A cysteine at the end of a helix, flanked by two acidic residues, marks this site on an ArsR family transcriptional regulator from Desulfovibrionaceae. The binder is a nanobody that reaches it mainly through its CDR3 loop.

Target sequence: MHLMEQLAERLKGLSDPTRLRLLALLDCGELCICDLMEALSLPQSKVSRHMSFLKKSGWVTSHRKGKWVYYTLADPDDQLQVAILTTLREYLPNLAVGAEDHERLKQYLKIKNADSCG

Starting nanobody: DVQLVESGGGLVQPGGSLRLSCAASGRTIEYSPMGWFRQAPGKEREFVVAINSSGSTEDAVSLEGRFTISRDNAKNTVYLQINSLRPEDTAVYYCASRRGFALELVDFPQLYRYWGQGTLVTVSS

Computed backbone of the complex, before any changes:
């Protein structure tokens, strides 16, 4: 396994506007598929496809909580990921799309049941 | 995986102070937002205070600044200092952790991945 190839595959995970928006949302913490769908105003099939790509690229991990799958940013002891996410955190909130995503997430979290994805 | 263990709870008198500890193991908490929540008997879990990796904090306004969070990265531990204790502060206090760097939405417990088992604080009336 080549370190340069691993790095290239990880960076490919970031080369998509939707995946960058997903990472910015996960910077707020653990989210399930419904949280992400509501925040992005996108259908489940699109969100799931991008989340699978982010998992394969090493940016996110998932776990089951009851019958639902929840996502979070990958382990912070990955120093490349920490450095990149720190940089993106400083940039992404200045984009109008990112601010809209955060606002939709916030409003959804206020009204949904705390123990359910949908 | 992160394991969180709270300690320092107990019986205290109104007006007193108490310091709770949350020791983390399995992973450093240096880069993770950490939060304290509490749950009184018969009530929903409520947000108390949180701290991000840069040391910035946010607390619940209703608690009037009586609750202060701090972090000791060398000990991989967060603390909750509770001052001017009141009988309504009687609750099980939980430490929680999540991934990310944002201090936004810290008062939403569903965003926290790892939780401790809690430590009971009882304020006698």
């Amino acid at each position: 396994m080549h370190l340069m190839e691993q790095l290239a595959e990880r960076l490919k995970g970031l080369s998509d506007p939707t995946r960058l928006r997903l990472l910015a949302l996960l910077d707020c913490g653990e989210l399930c598929i419904c949280d992400l769908m509501e925040a992005l105003s996108l259908p489940q099939s699109k969100v799931s496809r991008h989340m699978s790509f982010l998992k394969k690229s090493g940016w996110v991990t998932s776990h089951r909580k009851g019958k639902w799958v929840y996502y979070t940013l990958a382990d912070p002891d990955d120093q490349l990921q920490v450095a990149i996410l720190t940089t993106l955190r400083e940039y992404l909130p200045n984009l109008a799309v990112g601010a809209e995503d955060h606002e939709r997430l916030k409003q959804y979290l206020k009204i949904k049941n705390a123990d359910s994805c949908g | 995986d992160v394991q969180l263990v709270e300690s320092g709870g107990g019986l205290v008198q109104p007006g007193g102070s108490l310091r709770l500890s949350c020791a983390a193991s399995g992973r450093t908490i240096e880069y993770s937002p950490m939060g304290w929540f509490r749950q009184a008997p018969g009530k929903e879990r409520e947000f108390v205070v949180a701290i991000n990796s840069s040391g910035s904090t946010e607390d619940a306004v209703s608690l009037e600044g009586r609750f202060t969070i701090s972090r000791d990265n060398a000990k991989n531990t967060v603390y909750l200092q509770i001052n001017s204790l009141r009988p309504e502060d009687t609750a099980v206090y939980y430490c929680a952790s999540r991934r990310g760097f944002a201090l936004e939405l810290v008062d939403f417990p569903q965003l926290y991945r790892y939780w401790g088992q809690g430590t009971l604080v009882t304020v006698s009336s």

Every structure and binding effect here is inferred by computation, and none has been measured. Numbering runs sequentially along each chain and follows no antibody scheme. Each trial makes replacements in the template, meaning the best design so far, and is compared with it.

## Trial 1: R99K and L105Q

In the binder's CDR3, Arg99 rests against the target's Leu73 and Pro76, while Leu105 meets the target's Cys28, Leu105 and Lys106. With R99K and L105Q, the nanobody is predicted to bind far worse.

No reliable pose emerges. A polar glutamine may suit the leucine's largely nonpolar surroundings poorly, but the two replacements cannot be judged separately.

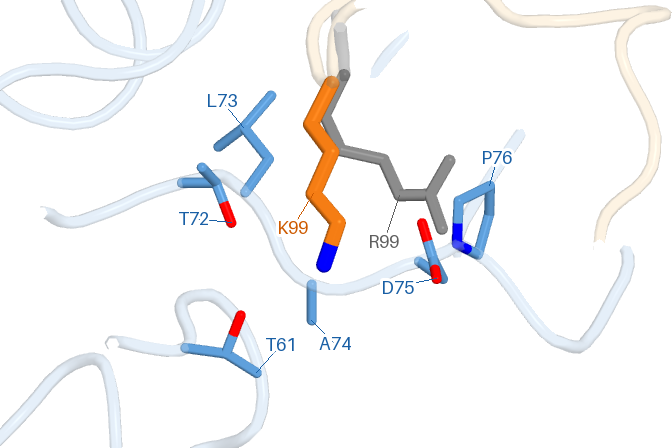
R99K near the target's Leu73 and Pro76, with the old side chain gray, the new one orange and target residues blue. These views use one predicted model apiece and draw its polar contacts as dashes; some don't hold up in repeat predictions, and the text doesn't count them.

## Trial 2: R98L and R113K

R98L and R113K replace two CDR3 arginines. Arg98 lies against the target's Cys28 and Gly29 and hydrogen-bonds to the Cys28 backbone. Arg113 forms a salt bridge with the target's Glu30 and a hydrogen bond with His63. The pair is computed to be strongly unfavorable.

The variant cannot be placed with confidence. Leucine has no side-chain hydrogen-bond donor, and lysine keeps arginine's charge without its reach or flat shape, so either could contribute.

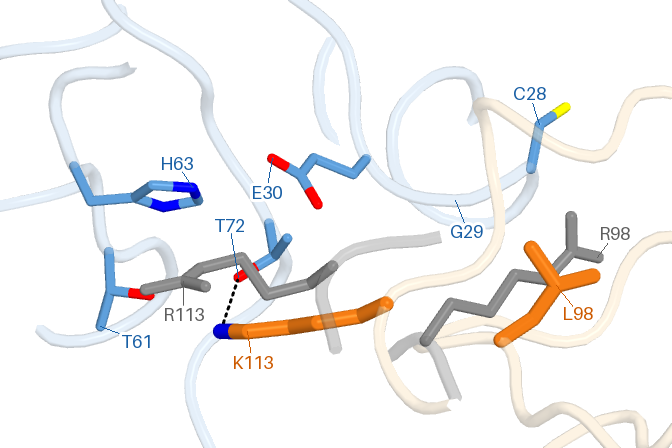
R98L and R113K beside the target's Cys28, Gly29, Glu30 and His63.

## Trial 3: G100P and R113H

G100P alters a CDR3 glycine that only grazes the target's Asp27 and Leu73, and R113H replaces the partner of Glu30 and His63. Together they are predicted to destabilize the complex greatly.

Without a dependable pose, the cause is uncertain. Proline restricts a backbone that glycine leaves free, while histidine is shorter than arginine and mostly uncharged.

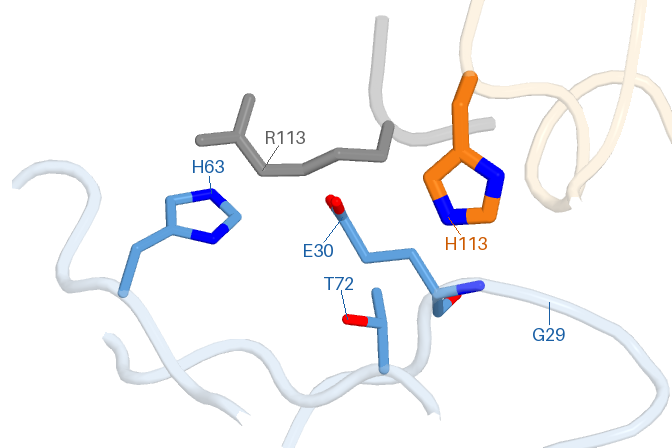
R113H with the target's Glu30, His63 and Thr72.

## Trial 4: Y112P

Tyr112 in CDR3 makes only glancing contact with the target's Glu30 and Lys65. Y112P is predicted to be very harmful.

No convincing complex results, and the tyrosine's faint contacts do not explain why. Proline may distort the backbone between the binder's Leu111 and Arg113, both of which engage Glu30. A residue can matter by positioning its neighbors.

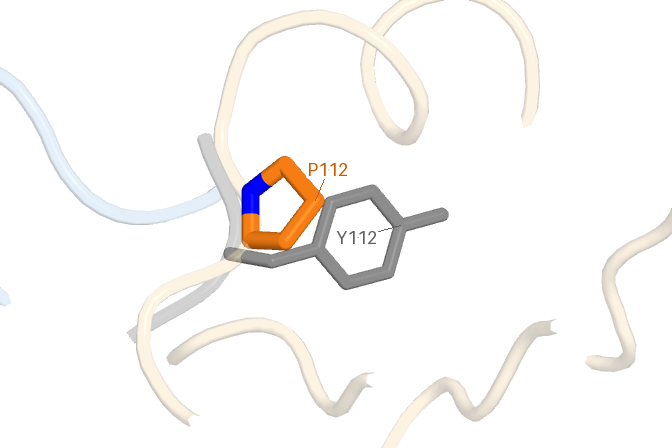
Y112P laid onto the template's pose, with no target residue close enough to be drawn.

## Trial 5: L111F

L111F enlarges a CDR3 leucine that sits against the target's Leu31 and Leu109 and shares a backbone hydrogen bond with Glu30. The variant is predicted to bind much worse.

Its position on the target is unresolved. Phenylalanine is also hydrophobic, so shape is the likelier problem: a rigid ring may not fit while the two backbones stay close enough to bond.

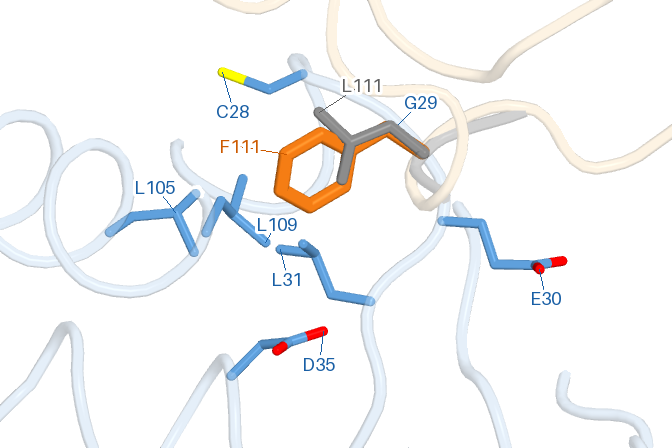
L111F laid onto the template's pose, among the target's Cys28, Glu30, Leu31 and Leu109.

## Trial 6: G100K and A102W

G100K and A102W replace two small CDR3 residues. Gly100 brushes the target's Asp27 and Leu73, while Ala102 nestles against Asp27 and Cys28 and hydrogen-bonds to Asp27 through its backbone. The combination is computed to be highly unfavorable.

There is no trustworthy pose to inspect. Where backbones approach this closely, side chains have little room, so crowding by either replacement is plausible.

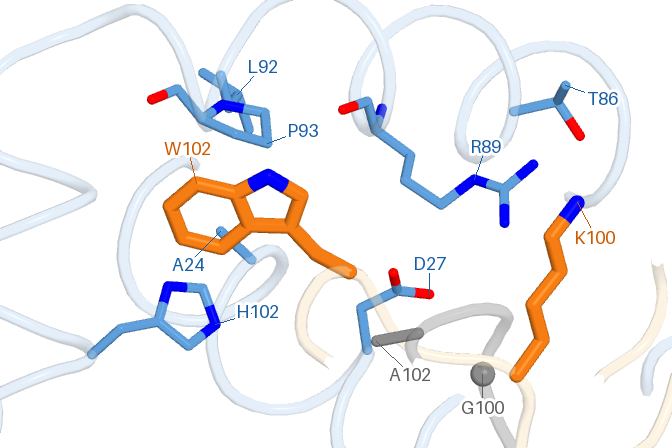
G100K and A102W laid onto the template's pose, near the target's Asp27, Arg89 and Pro93.

## Trial 7: F101A

Phe101 in CDR3 contacts the target's Asp27, Val82 and Arg89, and its backbone hydrogen-bonds to Asp27. F101A cuts the side chain to a methyl group. This design is predicted to bind better and becomes the template.

Ala101 keeps the backbone bonds to Asp27. Elsewhere, the binder's Arg99 gains a hydrogen bond to the backbone of the target's Leu73, and Glu104 loses its bond to the target's His102. The useful part of position 101 seems to be its backbone, and removing the ring may let the loop settle more comfortably.

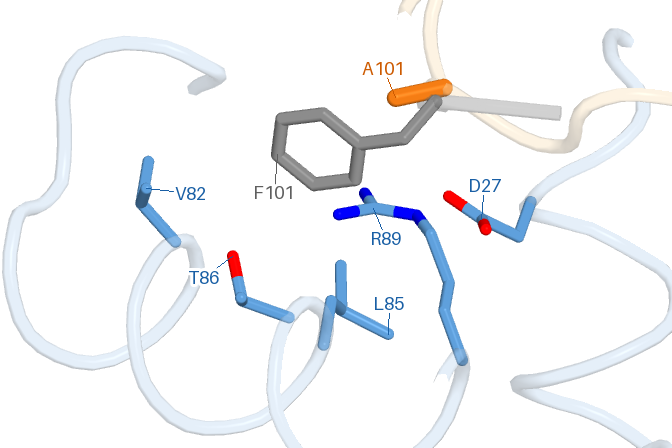
F101A with the target's Asp27, Val82 and Arg89.

## Trial 8: E104L

In the new template, Glu104 of CDR3 has no consistent partner on the target. E104L makes it hydrophobic and is predicted to destabilize the complex.

Leu104 reaches the target's His102, and the binder's Gln110 gains contact with the target's Leu109, but the binder's Leu105 comes away from Cys28. That loss may outweigh the gains, or this position may simply suit a charged side chain that interacts well with water.

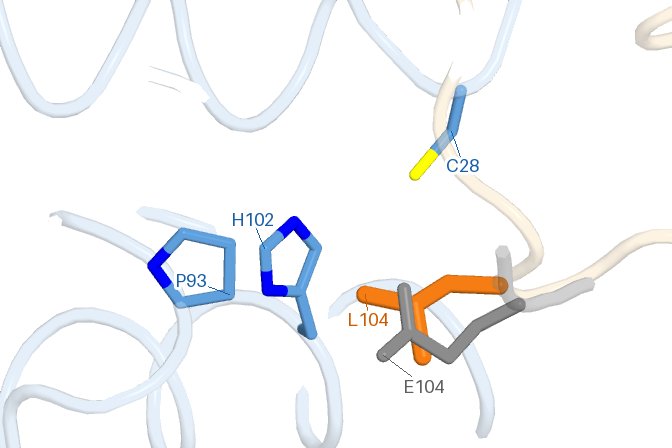
E104L near the target's Cys28, Pro93 and His102.

## Trial 9: G100V and A102N

G100V puts a branched side chain where the binder skims the target's Asp27 and Leu73, and A102N puts an amide where alanine meets Asp27 and Cys28. The result is predicted to bind far worse.

No pose is credible enough to show new contacts. Valine may resist a turn that glycine allows, and asparagine may be too large for its slot, but their effects are not separated.

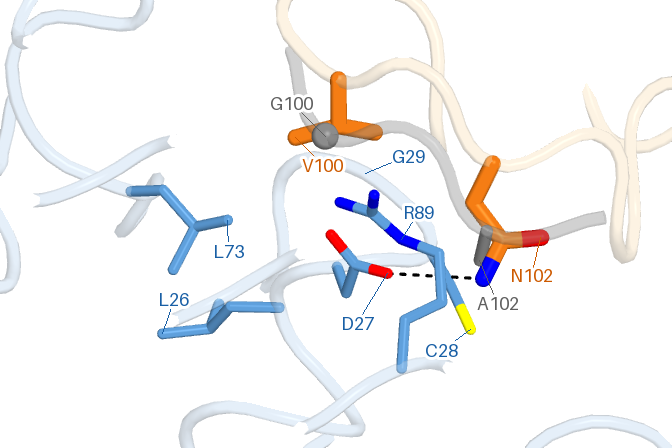
G100V and A102N beside the target's Asp27, Cys28 and Leu73.

## Trial 10: R98Y

The template's Arg98 touches the target's Cys28 and hydrogen-bonds to its backbone. R98Y, made alone, is computed to be strongly unfavorable.

The nanobody finds no well-defined placement, so contacts cannot explain the result. Tyrosine removes the charge and adds a hydroxyl-tipped ring, which may be hard to accommodate in this version of the loop.

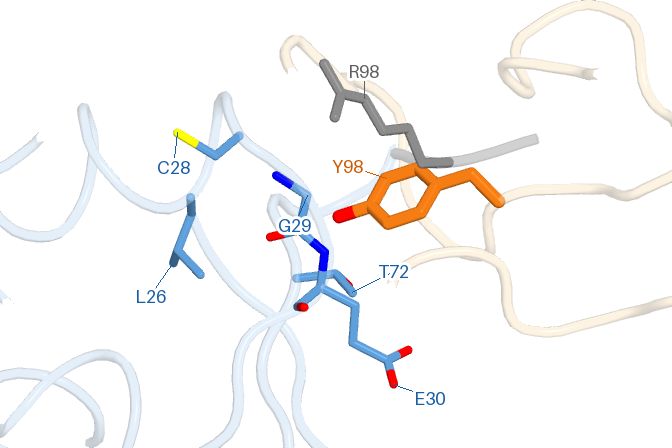
R98Y with the target's Cys28, Gly29 and Glu30.

## Trial 11: R113Y

R113Y replaces the arginine that, in the current template, leans on the target's Glu30 and His63. It is predicted to be harmful.

Tyr113 touches the same two residues, and the binder's Arg99 gains contact with the target's Thr72. Since the packing survives, the likely cost is the loss of a positive charge beside the acidic Glu30.

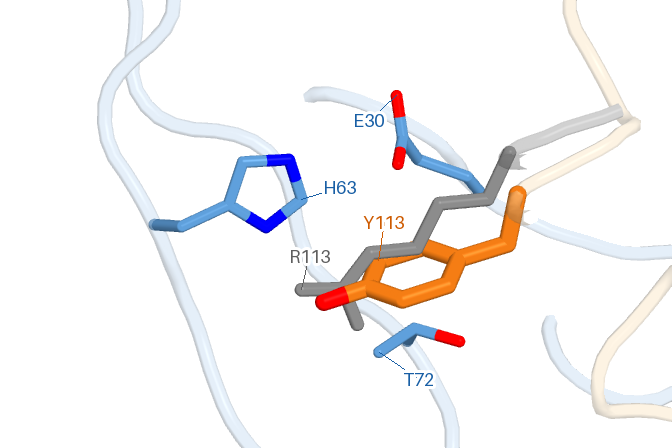
R113Y beside the target's Glu30, His63 and Thr72.

## Trial 12: R27L and G100L

Arg27 in CDR1 now rests on the target's Pro76, and Gly100 still lies at the edge of contact with Asp27 and Leu73. Making both leucine, through R27L and G100L, is predicted to destabilize the complex severely.

The bound arrangement is uncertain. Every variant lacking Gly100 has fared badly, suggesting that the loop needs glycine's flexibility or small size, although each also carries a second replacement.

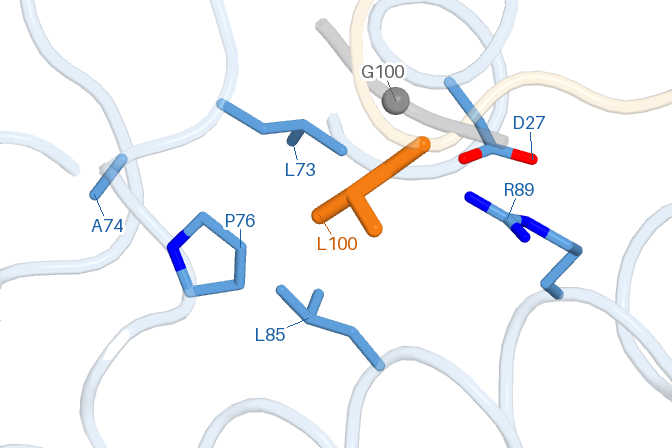
G100L among the target's Asp27, Leu73, Pro76 and Arg89.

## Trial 13: R99L

The binder's Arg99 hydrogen-bonds to the target's Thr72 and to the backbones of Leu73 and Ala74, and it touches Pro76. R99L is predicted to be harmless but brings no gain, so the template keeps its arginine.

Leu99 lies against Thr72 and Pro76 without those hydrogen bonds. They may be worth little overall, since polar groups must give up bonds to water to form them.

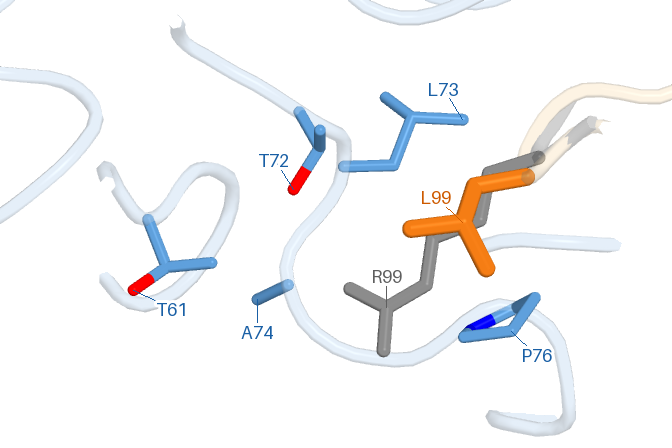
R99L with the target's Thr72, Leu73, Ala74 and Pro76.

## Trial 14: R99N

R99N puts a short, neutral amide in place of the same arginine, which runs along the target's Thr72, Leu73, Ala74 and Pro76. The replacement is computed to be roughly neutral and is not carried forward.

Asn99 retains only the hydrogen bond to the Leu73 backbone. With charged, nonpolar and polar residues faring about equally, this position appears permissive. In hindsight, L105Q is the likelier cause of the loss in trial 1.

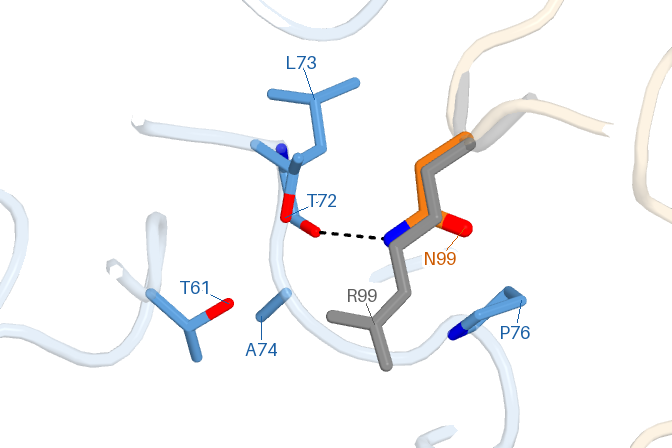
R99N with the target's Thr72, Leu73 and Pro76.

## Trial 15: A102M

A102M lengthens the binder's side chain next to the target's Asp27 and Cys28, where the alanine backbone bonds to Asp27. The variant is predicted to bind much worse.

Met102 keeps the backbone-to-backbone bond and still touches Asp27, but it loses the other hydrogen bond to that residue and trades Cys28 for the target's Pro93. New contacts from the binder's Glu104 and Gln110 to the target's His102 and Leu109, respectively, do not compensate. A long side chain probably spoils the close fit, in keeping with the tryptophan and asparagine variants.

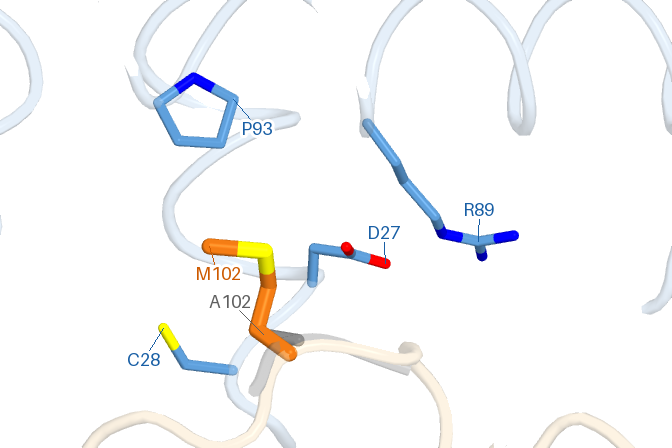
A102M near the target's Asp27, Cys28, Arg89 and Pro93.

## Trial 16: R98F and A102S

R98F replaces the arginine bonded to the backbone of the target's Cys28, and A102S adds a hydroxyl to the alanine against Asp27 and Cys28. The pair is predicted to stabilize the complex, and both enter the template.

Phe98 covers Cys28 and Gly29, while Ser102 preserves all of alanine's contacts. The binder's Arg99 picks up the target's Asp75 and releases its bond to Leu73. Serine is probably small enough to fit, and glycine offers a flat surface for a ring. Arginine is evidently dispensable at position 98 in this setting. The contrast with R98Y could reflect tyrosine's hydroxyl or help from Ser102, so neither replacement can take the credit alone.

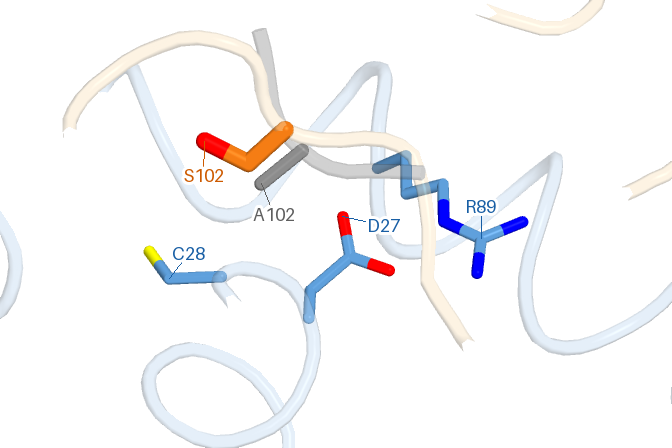
A102S beside the target's Asp27, Cys28 and Arg89.

## What this target wants

The best design carries R98F, F101A and A102S. It is predicted to bind far better than the starting nanobody, and its interface is modelled with confidence.

Final nanobody: DVQLVESGGGLVQPGGSLRLSCAASGRTIEYSPMGWFRQAPGKEREFVVAINSSGSTEDAVSLEGRFTISRDNAKNTVYLQINSLRPEDTAVYYCASFRGASLELVDFPQLYRYWGQGTLVTVSS

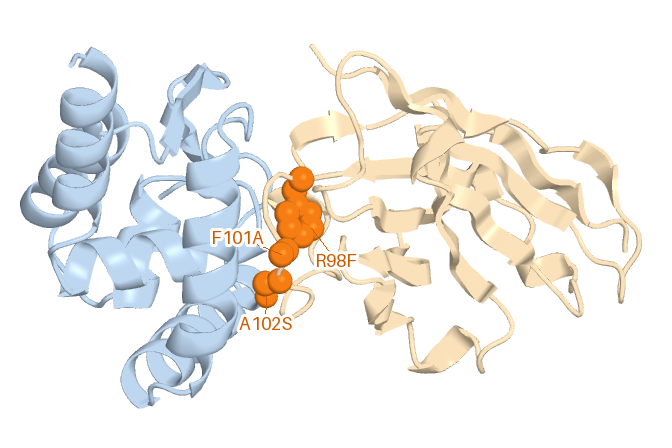
The whole final complex, with the target pale blue, the binder pale orange and the side chains changed by R98F, F101A and A102S as orange spheres.

The predictions favor a CDR3 whose backbone lies close to the target on both sides of Cys28, with binder positions 101 and 102 bonding to Asp27 and position 111 to Glu30. Small side chains suit the approach to Asp27: alanine at 101, alanine or serine at 102, and probably glycine at 100. Phenylalanine at 98 is favored when paired with Ser102.

In the modelled complex, the binder's Leu105, Phe108 and Leu111 supply hydrophobic contact along the target's helix from Leu105 to Lys110, although Phe108 is untested. The binder's Arg113 offers a positive charge to Glu30, and glutamate is preferred to leucine at 104. Position 99 accepts varied chemistry. The predictions argue against bulk at 102, phenylalanine at 111, proline at 112, and tyrosine as a lone replacement at 98 or 113.